# Minibinder substitutions against a glutathione S-transferase-like protein

Target, a glutathione S-transferase-like protein from Pseudomonadota: MPVLRDDDFVLWESNSICRYLARKAGREDLLPTAPQAAAEVEHWMDWQATEFNTAWRYAFMGLVRKDPRFQDPTAIKESIAAWTRCVQIVNTQLQQTGAWVAGREFTLADIVLGLSVHRWKMTPFAHPEMAEVERWYMALNQRPAFKRHGNNGVA

Starting binder: MSEREREREEIEREIEREENKQAMSALKYVVELLKEYLRATGSSLPDLLNFELYNVSPDDDDEETFTFSS

In silico complex, binder last:
Amino acid sequence: MPVLRDDDFVLWESNSICRYLARKAGREDLLPTAPQAAAEVEHWMDWQATEFNTAWRYAFMGLVRKDPRFQDPTAIKESIAAWTRCVQIVNTQLQQTGAWVAGREFTLADIVLGLSVHRWKMTPFAHPEMAEVERWYMALNQRPAFKRHGNNGVA
Amino acid sequence: MSEREREREEIEREIEREENKQAMSALKYVVELLKEYLRATGSSLPDLLNFELYNVSPDDDDEETFTFSS
């Protein structure tokens, strides 16, 4: 698991580390300080780290890693369905905002969800149309940091 | 420990390894944005990036340490 050490301070949970770094750097665009605006970013990050970060596992291990322990066709199909329902939730949110996940501005929520959606897009199965996810993902791909660390051409 | 328990633990380690790869990518992304911010603002905040990021594996797999300093 990823761990940060900053002098005597030790922190784990990658989404908590992301928030720590944004606050330390004073990047209020990435993580607002006002409670409601912060909650809009944070609840997507928490949902990503829990529900979204569970749904990919069977299908990814079976289809990308081709692990012989993950080859039950029914389990793959169920994993794809659960994973795609998570992406649909993101699509519905983006329909409401018309821009980024937490509102009009790019935040930490777009970073962690962008990487999660990238994994979904790069896993070899038939993907349904997700018009707002596609628009948003294309906007992410215009960002140099996403090209370098998010979309490396593999799942 | 039974054979089924050993296999379940191995599977959990493989999944955690995959989770950790994406988690590290997110952290590298955030660090990249902080470096761009410092360059763009001409900021001299040497302590901002003076930390270690490392990946603790559940087995003897790759442990990566990233040290950032001003």

The binder's long first helix runs from the target's Trp56, Arg65 and Arg69 to a hydrophobic patch around target Phe106, Ile111 and Phe146. A binder strand pairs with the target's first strand, Met1 to Arg5, while a short helix and loop cover target Leu21 and Lys24.

All structures and binding changes here are computed by a model that assesses predicted interfaces, and none is measured. Each mutant is built on and compared with the current lead, initially the starting binder. Substituted positions are always the binder's.

1. The mutant with alanine 23 to glutamate, serine 25 to arginine, tyrosine 29 to tryptophan and tyrosine 37 to arginine is predicted to engage the target more strongly, and becomes the current lead. The larger Trp29 ring adds target Leu115 and Leu140 to its contacts, probably filling the hydrophobic patch better. Glu23 reaches target Ser14, Arg25 meets target His149, and Arg37 forms a salt bridge with target Asp29. Any of these may contribute.

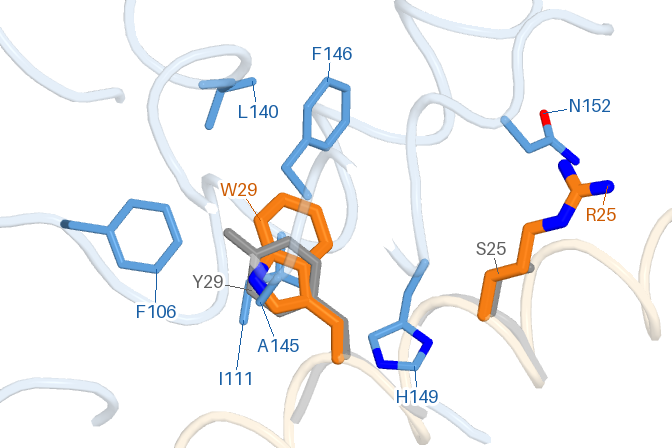
Tyrosine 29 to tryptophan and serine 25 to arginine near target Phe106, Leu140 and His149, with old side chains gray, new ones orange and target residues blue. The close-ups each come from a single predicted structure, whose polar contacts are dashed; a bond that most other predictions lack is treated as absent in the text.

2. Changing leucine 34 to arginine, leucine 48 to phenylalanine and valine 56 to isoleucine makes predicted binding much weaker. Arg34 loses target Leu21 and Arg27, and Phe48 loses target Ala25, though Ile56 gains target Val3. A positive charge beside both a leucine and an arginine is a plausible cause.

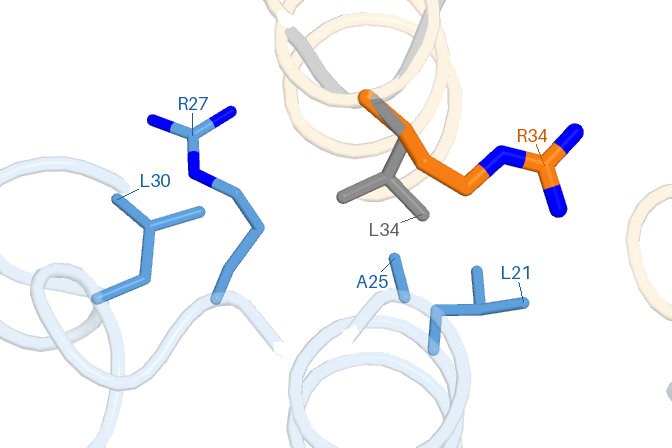
Leucine 34 to arginine, with target Leu21, Ala25 and Arg27.

3. With glutamate 16 to lysine, glutamate 19 to methionine, alanine 26 to leucine and tyrosine 54 to serine, predicted affinity decreases. Ser54 keeps its backbone pairing but loses packing on target Val3 and a hydrogen bond to target Arg5. Met19 gives up a salt bridge to target Arg57, and Lys16 makes no lasting contact. Leu26 newly touches target Cys18, Ile111 and Val112, and could be either filling or crowding that space.

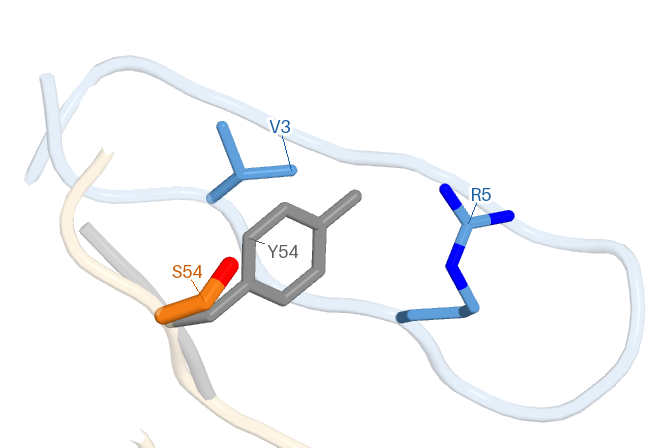
Tyrosine 54 to serine, with target Val3 and Arg5.

4. For glutamate 14 to alanine, asparagine 20 to leucine and glutamate 23 to tyrosine, modelled binding deteriorates. Leu20 rests against target Met1 and Pro2, Tyr23 adds a hydrogen bond to target Asn53, and position 14 stays peripheral. These mostly added contacts do not explain the decline.

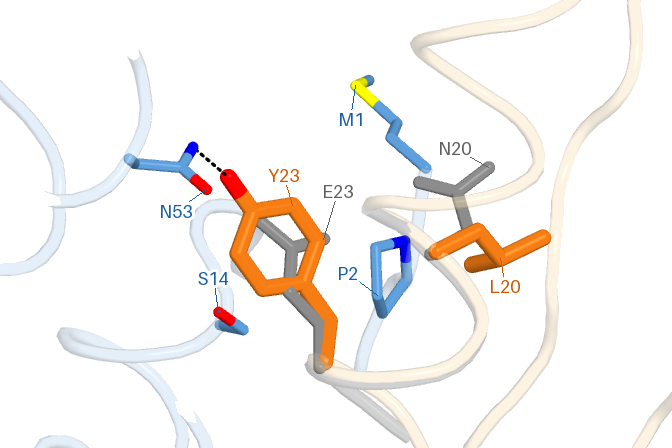
Glutamate 23 to tyrosine and asparagine 20 to leucine, with target Met1, Pro2, Ser14 and Asn53.

5. With glutamate 19 to isoleucine, leucine 45 to glutamine, phenylalanine 51 to isoleucine and valine 56 to isoleucine, predicted binding surpasses that of the current lead, and this mutant replaces it. Ile51 keeps target Leu4, Asp6 and Leu21 and adds Lys24, whose backbone now hydrogen-bonds to the binder's Gln45. Ile56 gains target Val3. Ile19 stays on target Trp56 without the Arg57 salt bridge. A closer fit around target Lys24 may be what helps.

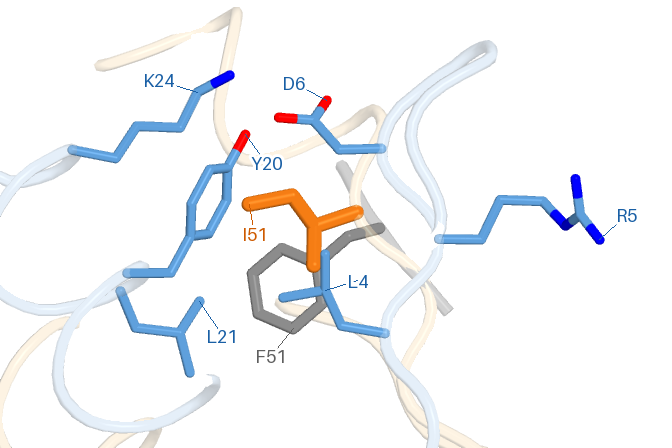
Phenylalanine 51 to isoleucine, with target Leu4, Asp6, Leu21 and Lys24.

6. Changing glutamate 23 to proline, alanine 26 to glycine, leucine 53 to alanine and tyrosine 54 to histidine is predicted to reduce affinity sharply. Pro23 loses a hydrogen bond to target Ser14, and both proline and glycine tend to destabilize a helix. On the strand, Ala53 hardly reaches target Leu4 and His54 no longer packs against target Val3.

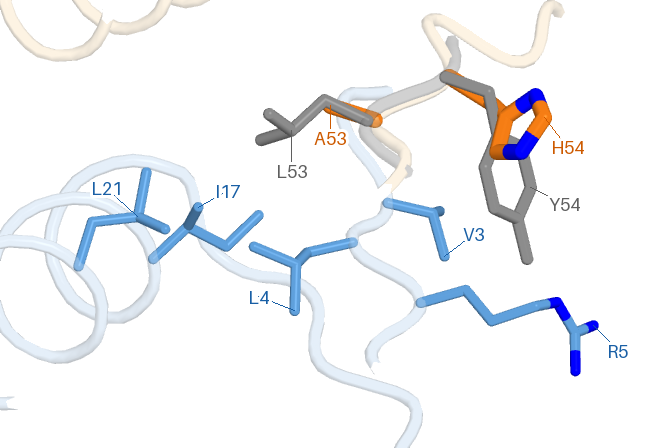
Tyrosine 54 to histidine and leucine 53 to alanine, with target Val3, Leu4 and Arg5.

7. The mutant with glutamate 18 to alanine, arginine 37 to glutamate and isoleucine 51 to lysine engages the target far less strongly in the model. Ala18 cannot keep the salt bridge to target Arg65, and Glu37 switches salt-bridge partners from target Asp29 to Arg27. Lys51 pairs with target Asp6 but leaves Leu4 and sits near the like-charged Lys24, probably a poor trade for hydrophobic packing.

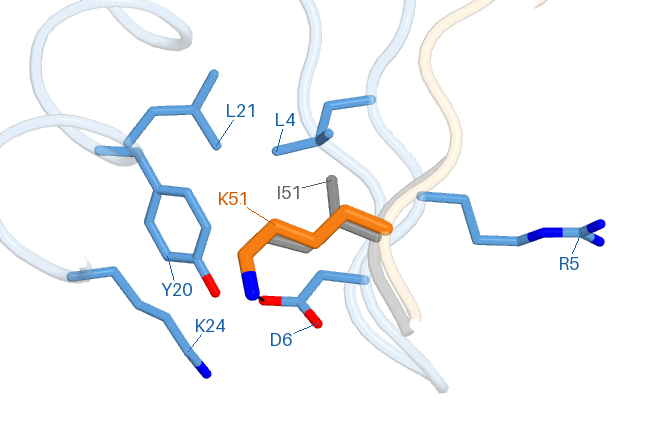
Isoleucine 51 to lysine, with target Leu4, Asp6 and Lys24.

8. Changing glutamate 14 to alanine, leucine 34 to isoleucine and tyrosine 54 to isoleucine makes predicted binding stronger, giving a new current lead. Ile34 holds target Leu21 and Ala25 but releases Arg27. Ile54 shifts its packing from target Val3 to Arg5, and its branched side chain may suit the strand. Ala14 remains peripheral, so its presence in mutant 4 was not necessarily harmful. The contacts offer no clear cause for the gain.

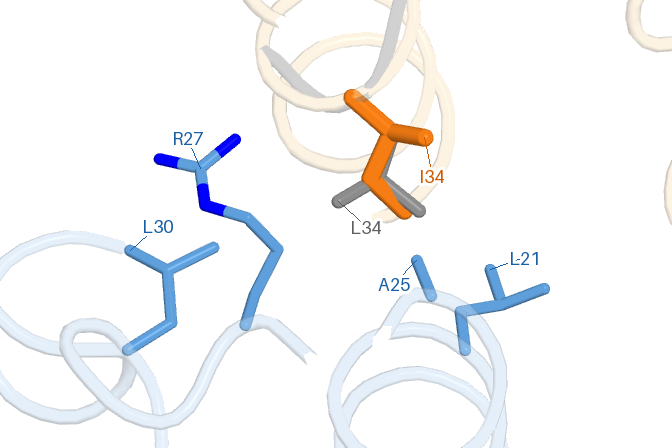
Leucine 34 to isoleucine, with target Leu21, Ala25 and Arg27.

9. With tryptophan 29 to phenylalanine, arginine 37 to alanine, isoleucine 51 to phenylalanine and isoleucine 54 to tyrosine, computed affinity decreases. The smaller Phe29 loses target Leu115, Leu140 and His149, and Ala37 loses the salt bridge to target Asp29. Tyr54 keeps the same partners. Phe51 drops target Lys24, as do the binder's Gln45 and Asp47, so several losses could share the blame.

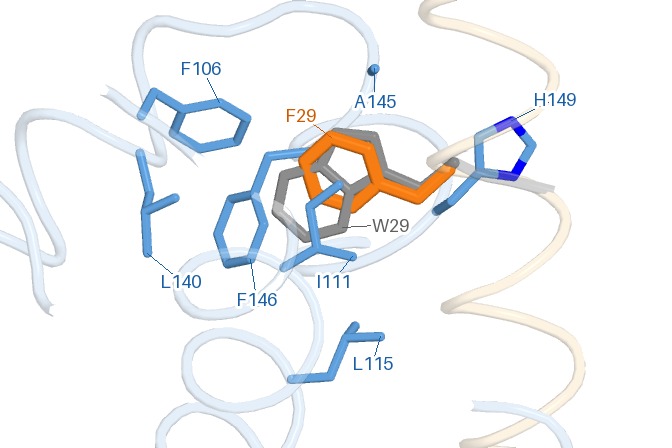
Tryptophan 29 to phenylalanine, with target Leu115, Leu140 and His149.

10. For isoleucine 11 to tyrosine, glutamine 22 to tyrosine, isoleucine 51 to alanine and glutamate 52 to asparagine, predicted binding deteriorates greatly. Tyr22 reaches target His118 and Ala155 but forfeits hydrogen bonds to Ser116 and Arg119, which seem to suit a slimmer polar residue. Ala51 retains only target Asp6. Tyr11 loses target Arg69, and Asn52 loses the salt bridge to target Arg5.

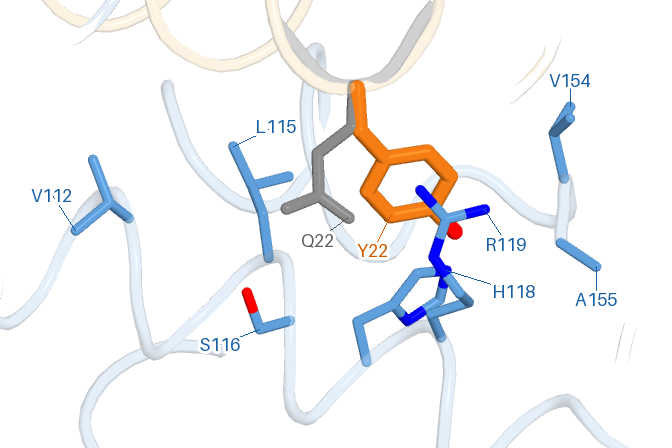
Glutamine 22 to tyrosine, with target Ser116, His118, Arg119 and Ala155.

11. With leucine 48 to valine, leucine 49 to glycine and aspartate 62 to glutamate, modelled binding trails that of the current lead. Val48 keeps target Lys24 and adds Ala25, while positions 49 and 62 have no stable target contact before or after. Valine and glycine may loosen the short helix, since the binder's Gln45 and Asp47 both let go of target Lys24.

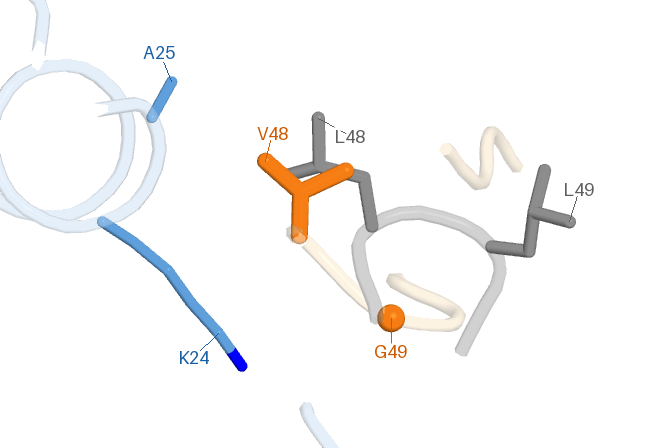
Leucine 48 to valine and leucine 49 to glycine, with target Lys24 and Ala25.

12. Changing isoleucine 19 to glutamate, asparagine 20 to aspartate and tryptophan 29 to phenylalanine is predicted to roughly preserve affinity, and the current lead stays. Phe29 again covers less of the hydrophobic patch. Glu19 regains the salt bridge to target Arg57, and Asp20 hydrogen-bonds to the target's Met1 backbone. Either these compensate or the smaller ring costs little.

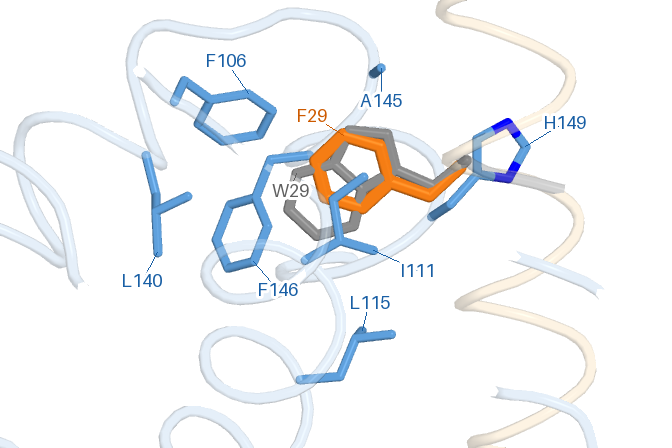
Tryptophan 29 to phenylalanine, with target Phe106, Ile111 and Phe146.

13. The mutant with glutamate 23 to asparagine, glutamine 45 to serine, isoleucine 51 to leucine and isoleucine 54 to valine is expected to engage the target less strongly. Asn23 trades target Pro2 for a hydrogen bond to Ser14, and Val54 loses target Arg5. The shorter Ser45 misses the target's Lys24 backbone. Leu51 loses target Leu21 and Lys24, suggesting that shape matters here as well as hydrophobicity.

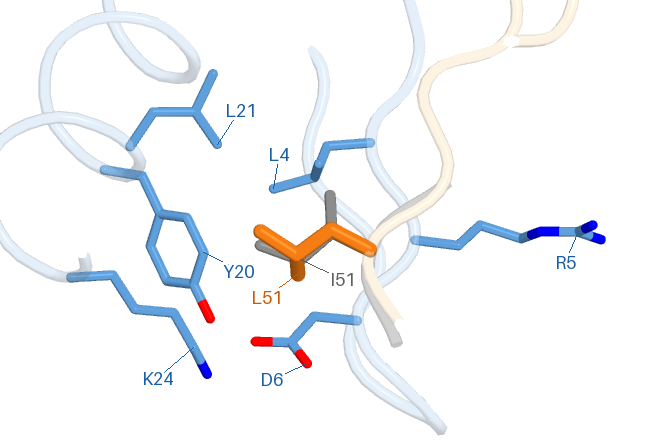
Isoleucine 51 to leucine, with target Leu4, Leu21 and Lys24.

14. Changing valine 31 to isoleucine, glutamate 32 to proline, glutamine 45 to glutamate and phenylalanine 68 to leucine makes computed binding far weaker. Pro32 loses the salt bridge to target Arg148 and probably distorts the long helix, as the binder's Glu36 loses that partner too. Glu45 lacks the amide donor for the target's Lys24 backbone. Leu68 withdraws from target Leu21, which position 31 still only grazes.

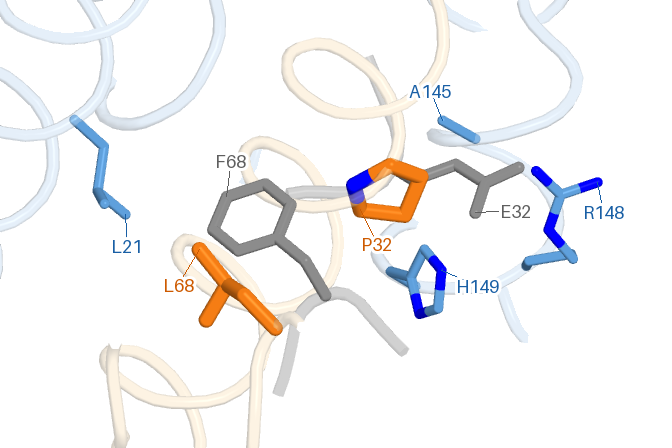
Glutamate 32 to proline and phenylalanine 68 to leucine, with target Leu21 and Arg148.

15. With glutamate 9 to arginine, glutamate 23 to glutamine, glutamate 32 to serine and glutamate 52 to glutamine, predicted affinity about matches that of the current lead, which is kept. Arg9 is off the interface, and Gln23 retains target Pro2 and Ser14. Ser32 and Gln52 drop salt bridges to target Arg148 and Arg5, though the strand pairing survives. Both bridges look dispensable, which points to proline itself or the other substitutions in mutant 14.

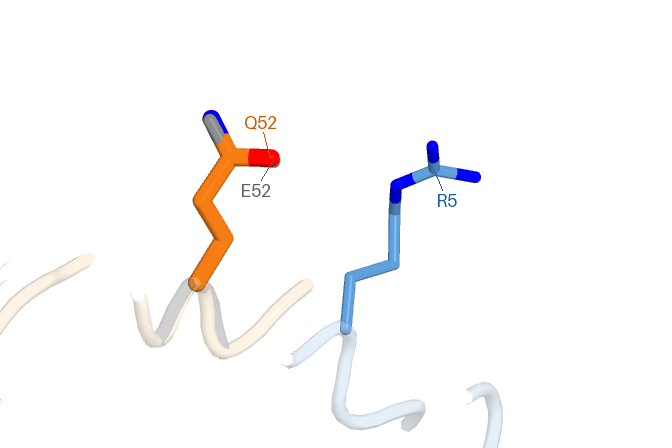
Glutamate 52 to glutamine, with target Arg5.

16. For glutamate 23 to valine, valine 31 to leucine, aspartate 47 to glutamate and isoleucine 54 to arginine, modelled binding deteriorates. Val23 keeps the same partners and Leu31 gains target Leu21, but Glu47 loses the salt bridge to target Lys24. Arg54 stops packing against target Arg5, perhaps through charge repulsion.

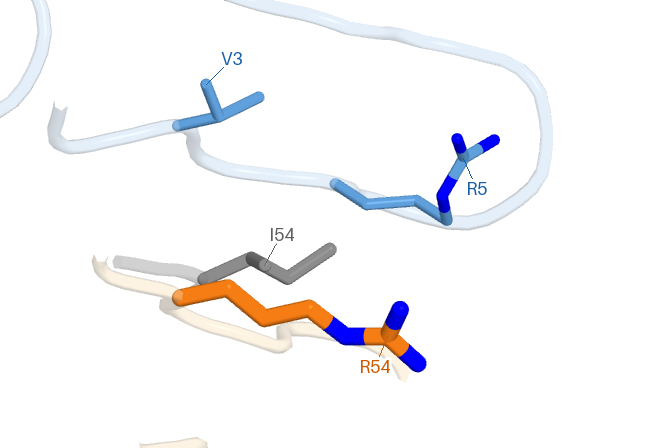
Isoleucine 54 to arginine, with target Val3 and Arg5.

17. With asparagine 20 to aspartate, arginine 25 to alanine, tryptophan 29 to phenylalanine and glutamate 63 to valine, predicted binding resembles that of the current lead, which remains. Ala25 and Phe29 both lose target His149, and Val63 is off the interface. Phe29 still touches target Phe106, Ile111, Ala145 and Phe146, which may suffice, although Asp20 again adds its bond to target Met1.

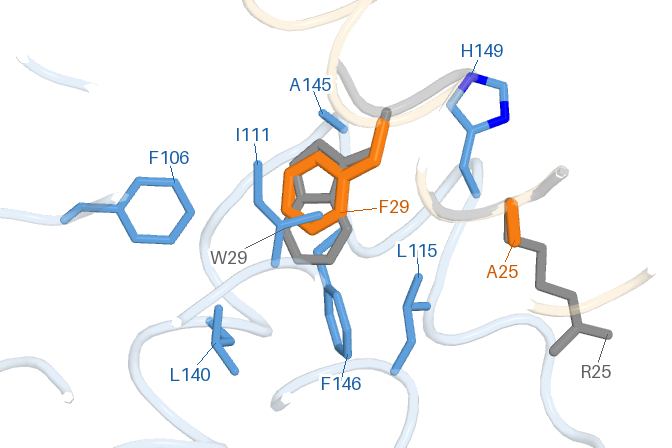
Tryptophan 29 to phenylalanine and arginine 25 to alanine, with target Leu115, Phe146 and His149.

18. Changing glutamate 7 to alanine, isoleucine 19 to serine and isoleucine 34 to methionine is predicted to reduce affinity greatly. Ala7 loses target Arg69, as does the binder's Glu10, and the binder's Gln45 and Asp47 lose contacts with target Lys24. Yet Ser19 keeps target Trp56 and adds a hydrogen bond to Asn53, and Met34 keeps target Leu21 and Ala25. The direct changes hardly account for so large a drop.

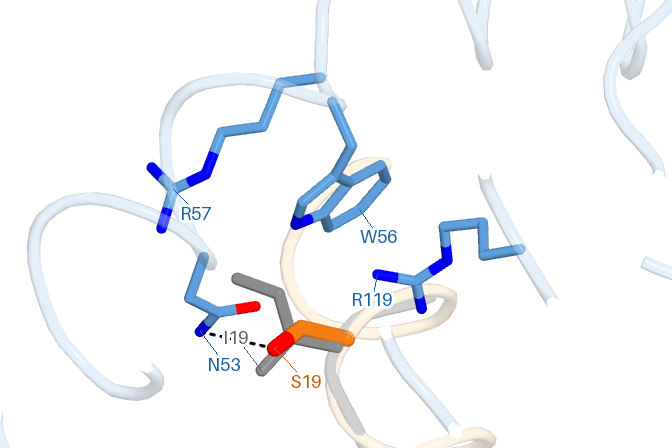
Isoleucine 19 to serine, with target Asn53 and Trp56.

19. The mutant with glutamate 18 to asparagine, isoleucine 19 to glycine, arginine 25 to lysine and glutamate 32 to aspartate is modelled to engage the target about as strongly as the current lead, and is not adopted. Asn18 replaces the salt bridge to target Arg65 with a hydrogen bond, so a neutral polar group may serve. Gly19 nearly loses target Trp56, suggesting that this packing is optional. Lys25 keeps the same partners, and Asp32 holds target Arg148 while adding His149.

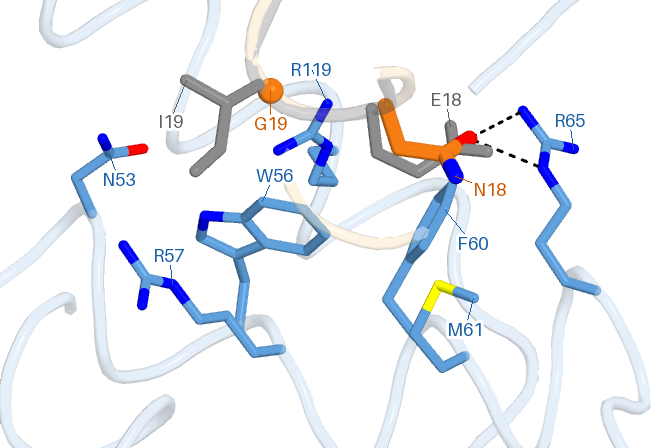
Glutamate 18 to asparagine and isoleucine 19 to glycine, with target Trp56, Phe60 and Arg65.

The best design is mutant 8, which carries the substitutions of mutants 1, 5 and 8. It is predicted to bind far better than the start, with a confidently modelled interface.

Final binder: MSEREREREEIERAIEREINKQEMRALKWVVELIKERLRATGSSQPDLLNIELINISPDDDDEETFTFSS

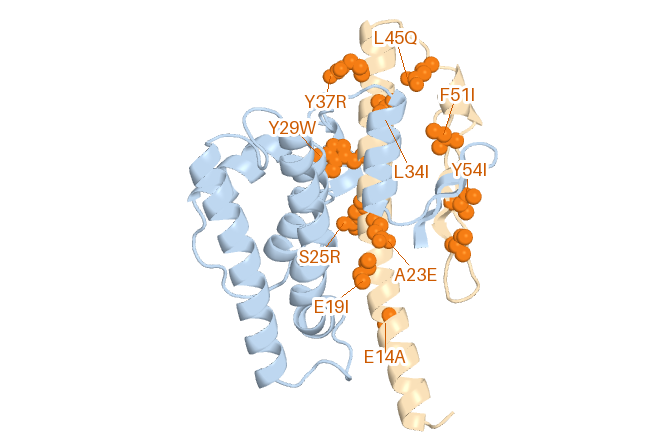
The final complex, with the target pale blue, the binder pale orange and side chains that differ from the start as orange spheres.

## What the predictions favor

These preferences are inferred from substitutions made in groups. On the binder's long helix, the predictions favor an aromatic residue at 29, tryptophan or phenylalanine, in the target's Phe106 and Phe146 patch. They favor isoleucine or leucine at 34 against target Leu21, glutamine at 22 for target Ser116 and Arg119, and a polar residue at 18 for target Arg65.

Around target Lys24, the favored binder residues are Gln45, Asp47 and Ile51, and contacts here are often lost in mutants predicted to be weaker. The binder strand does best with its backbone pairing supported by hydrophobic Leu53, Ile54 and Ile56.

Binder positions 19 and 25 appear tolerant, and the salt bridges from 32 and 52 appear optional. The predictions argue against proline in the long helix, positive charge at 34, 51 or 54, and very small side chains at 51, 53 or 54.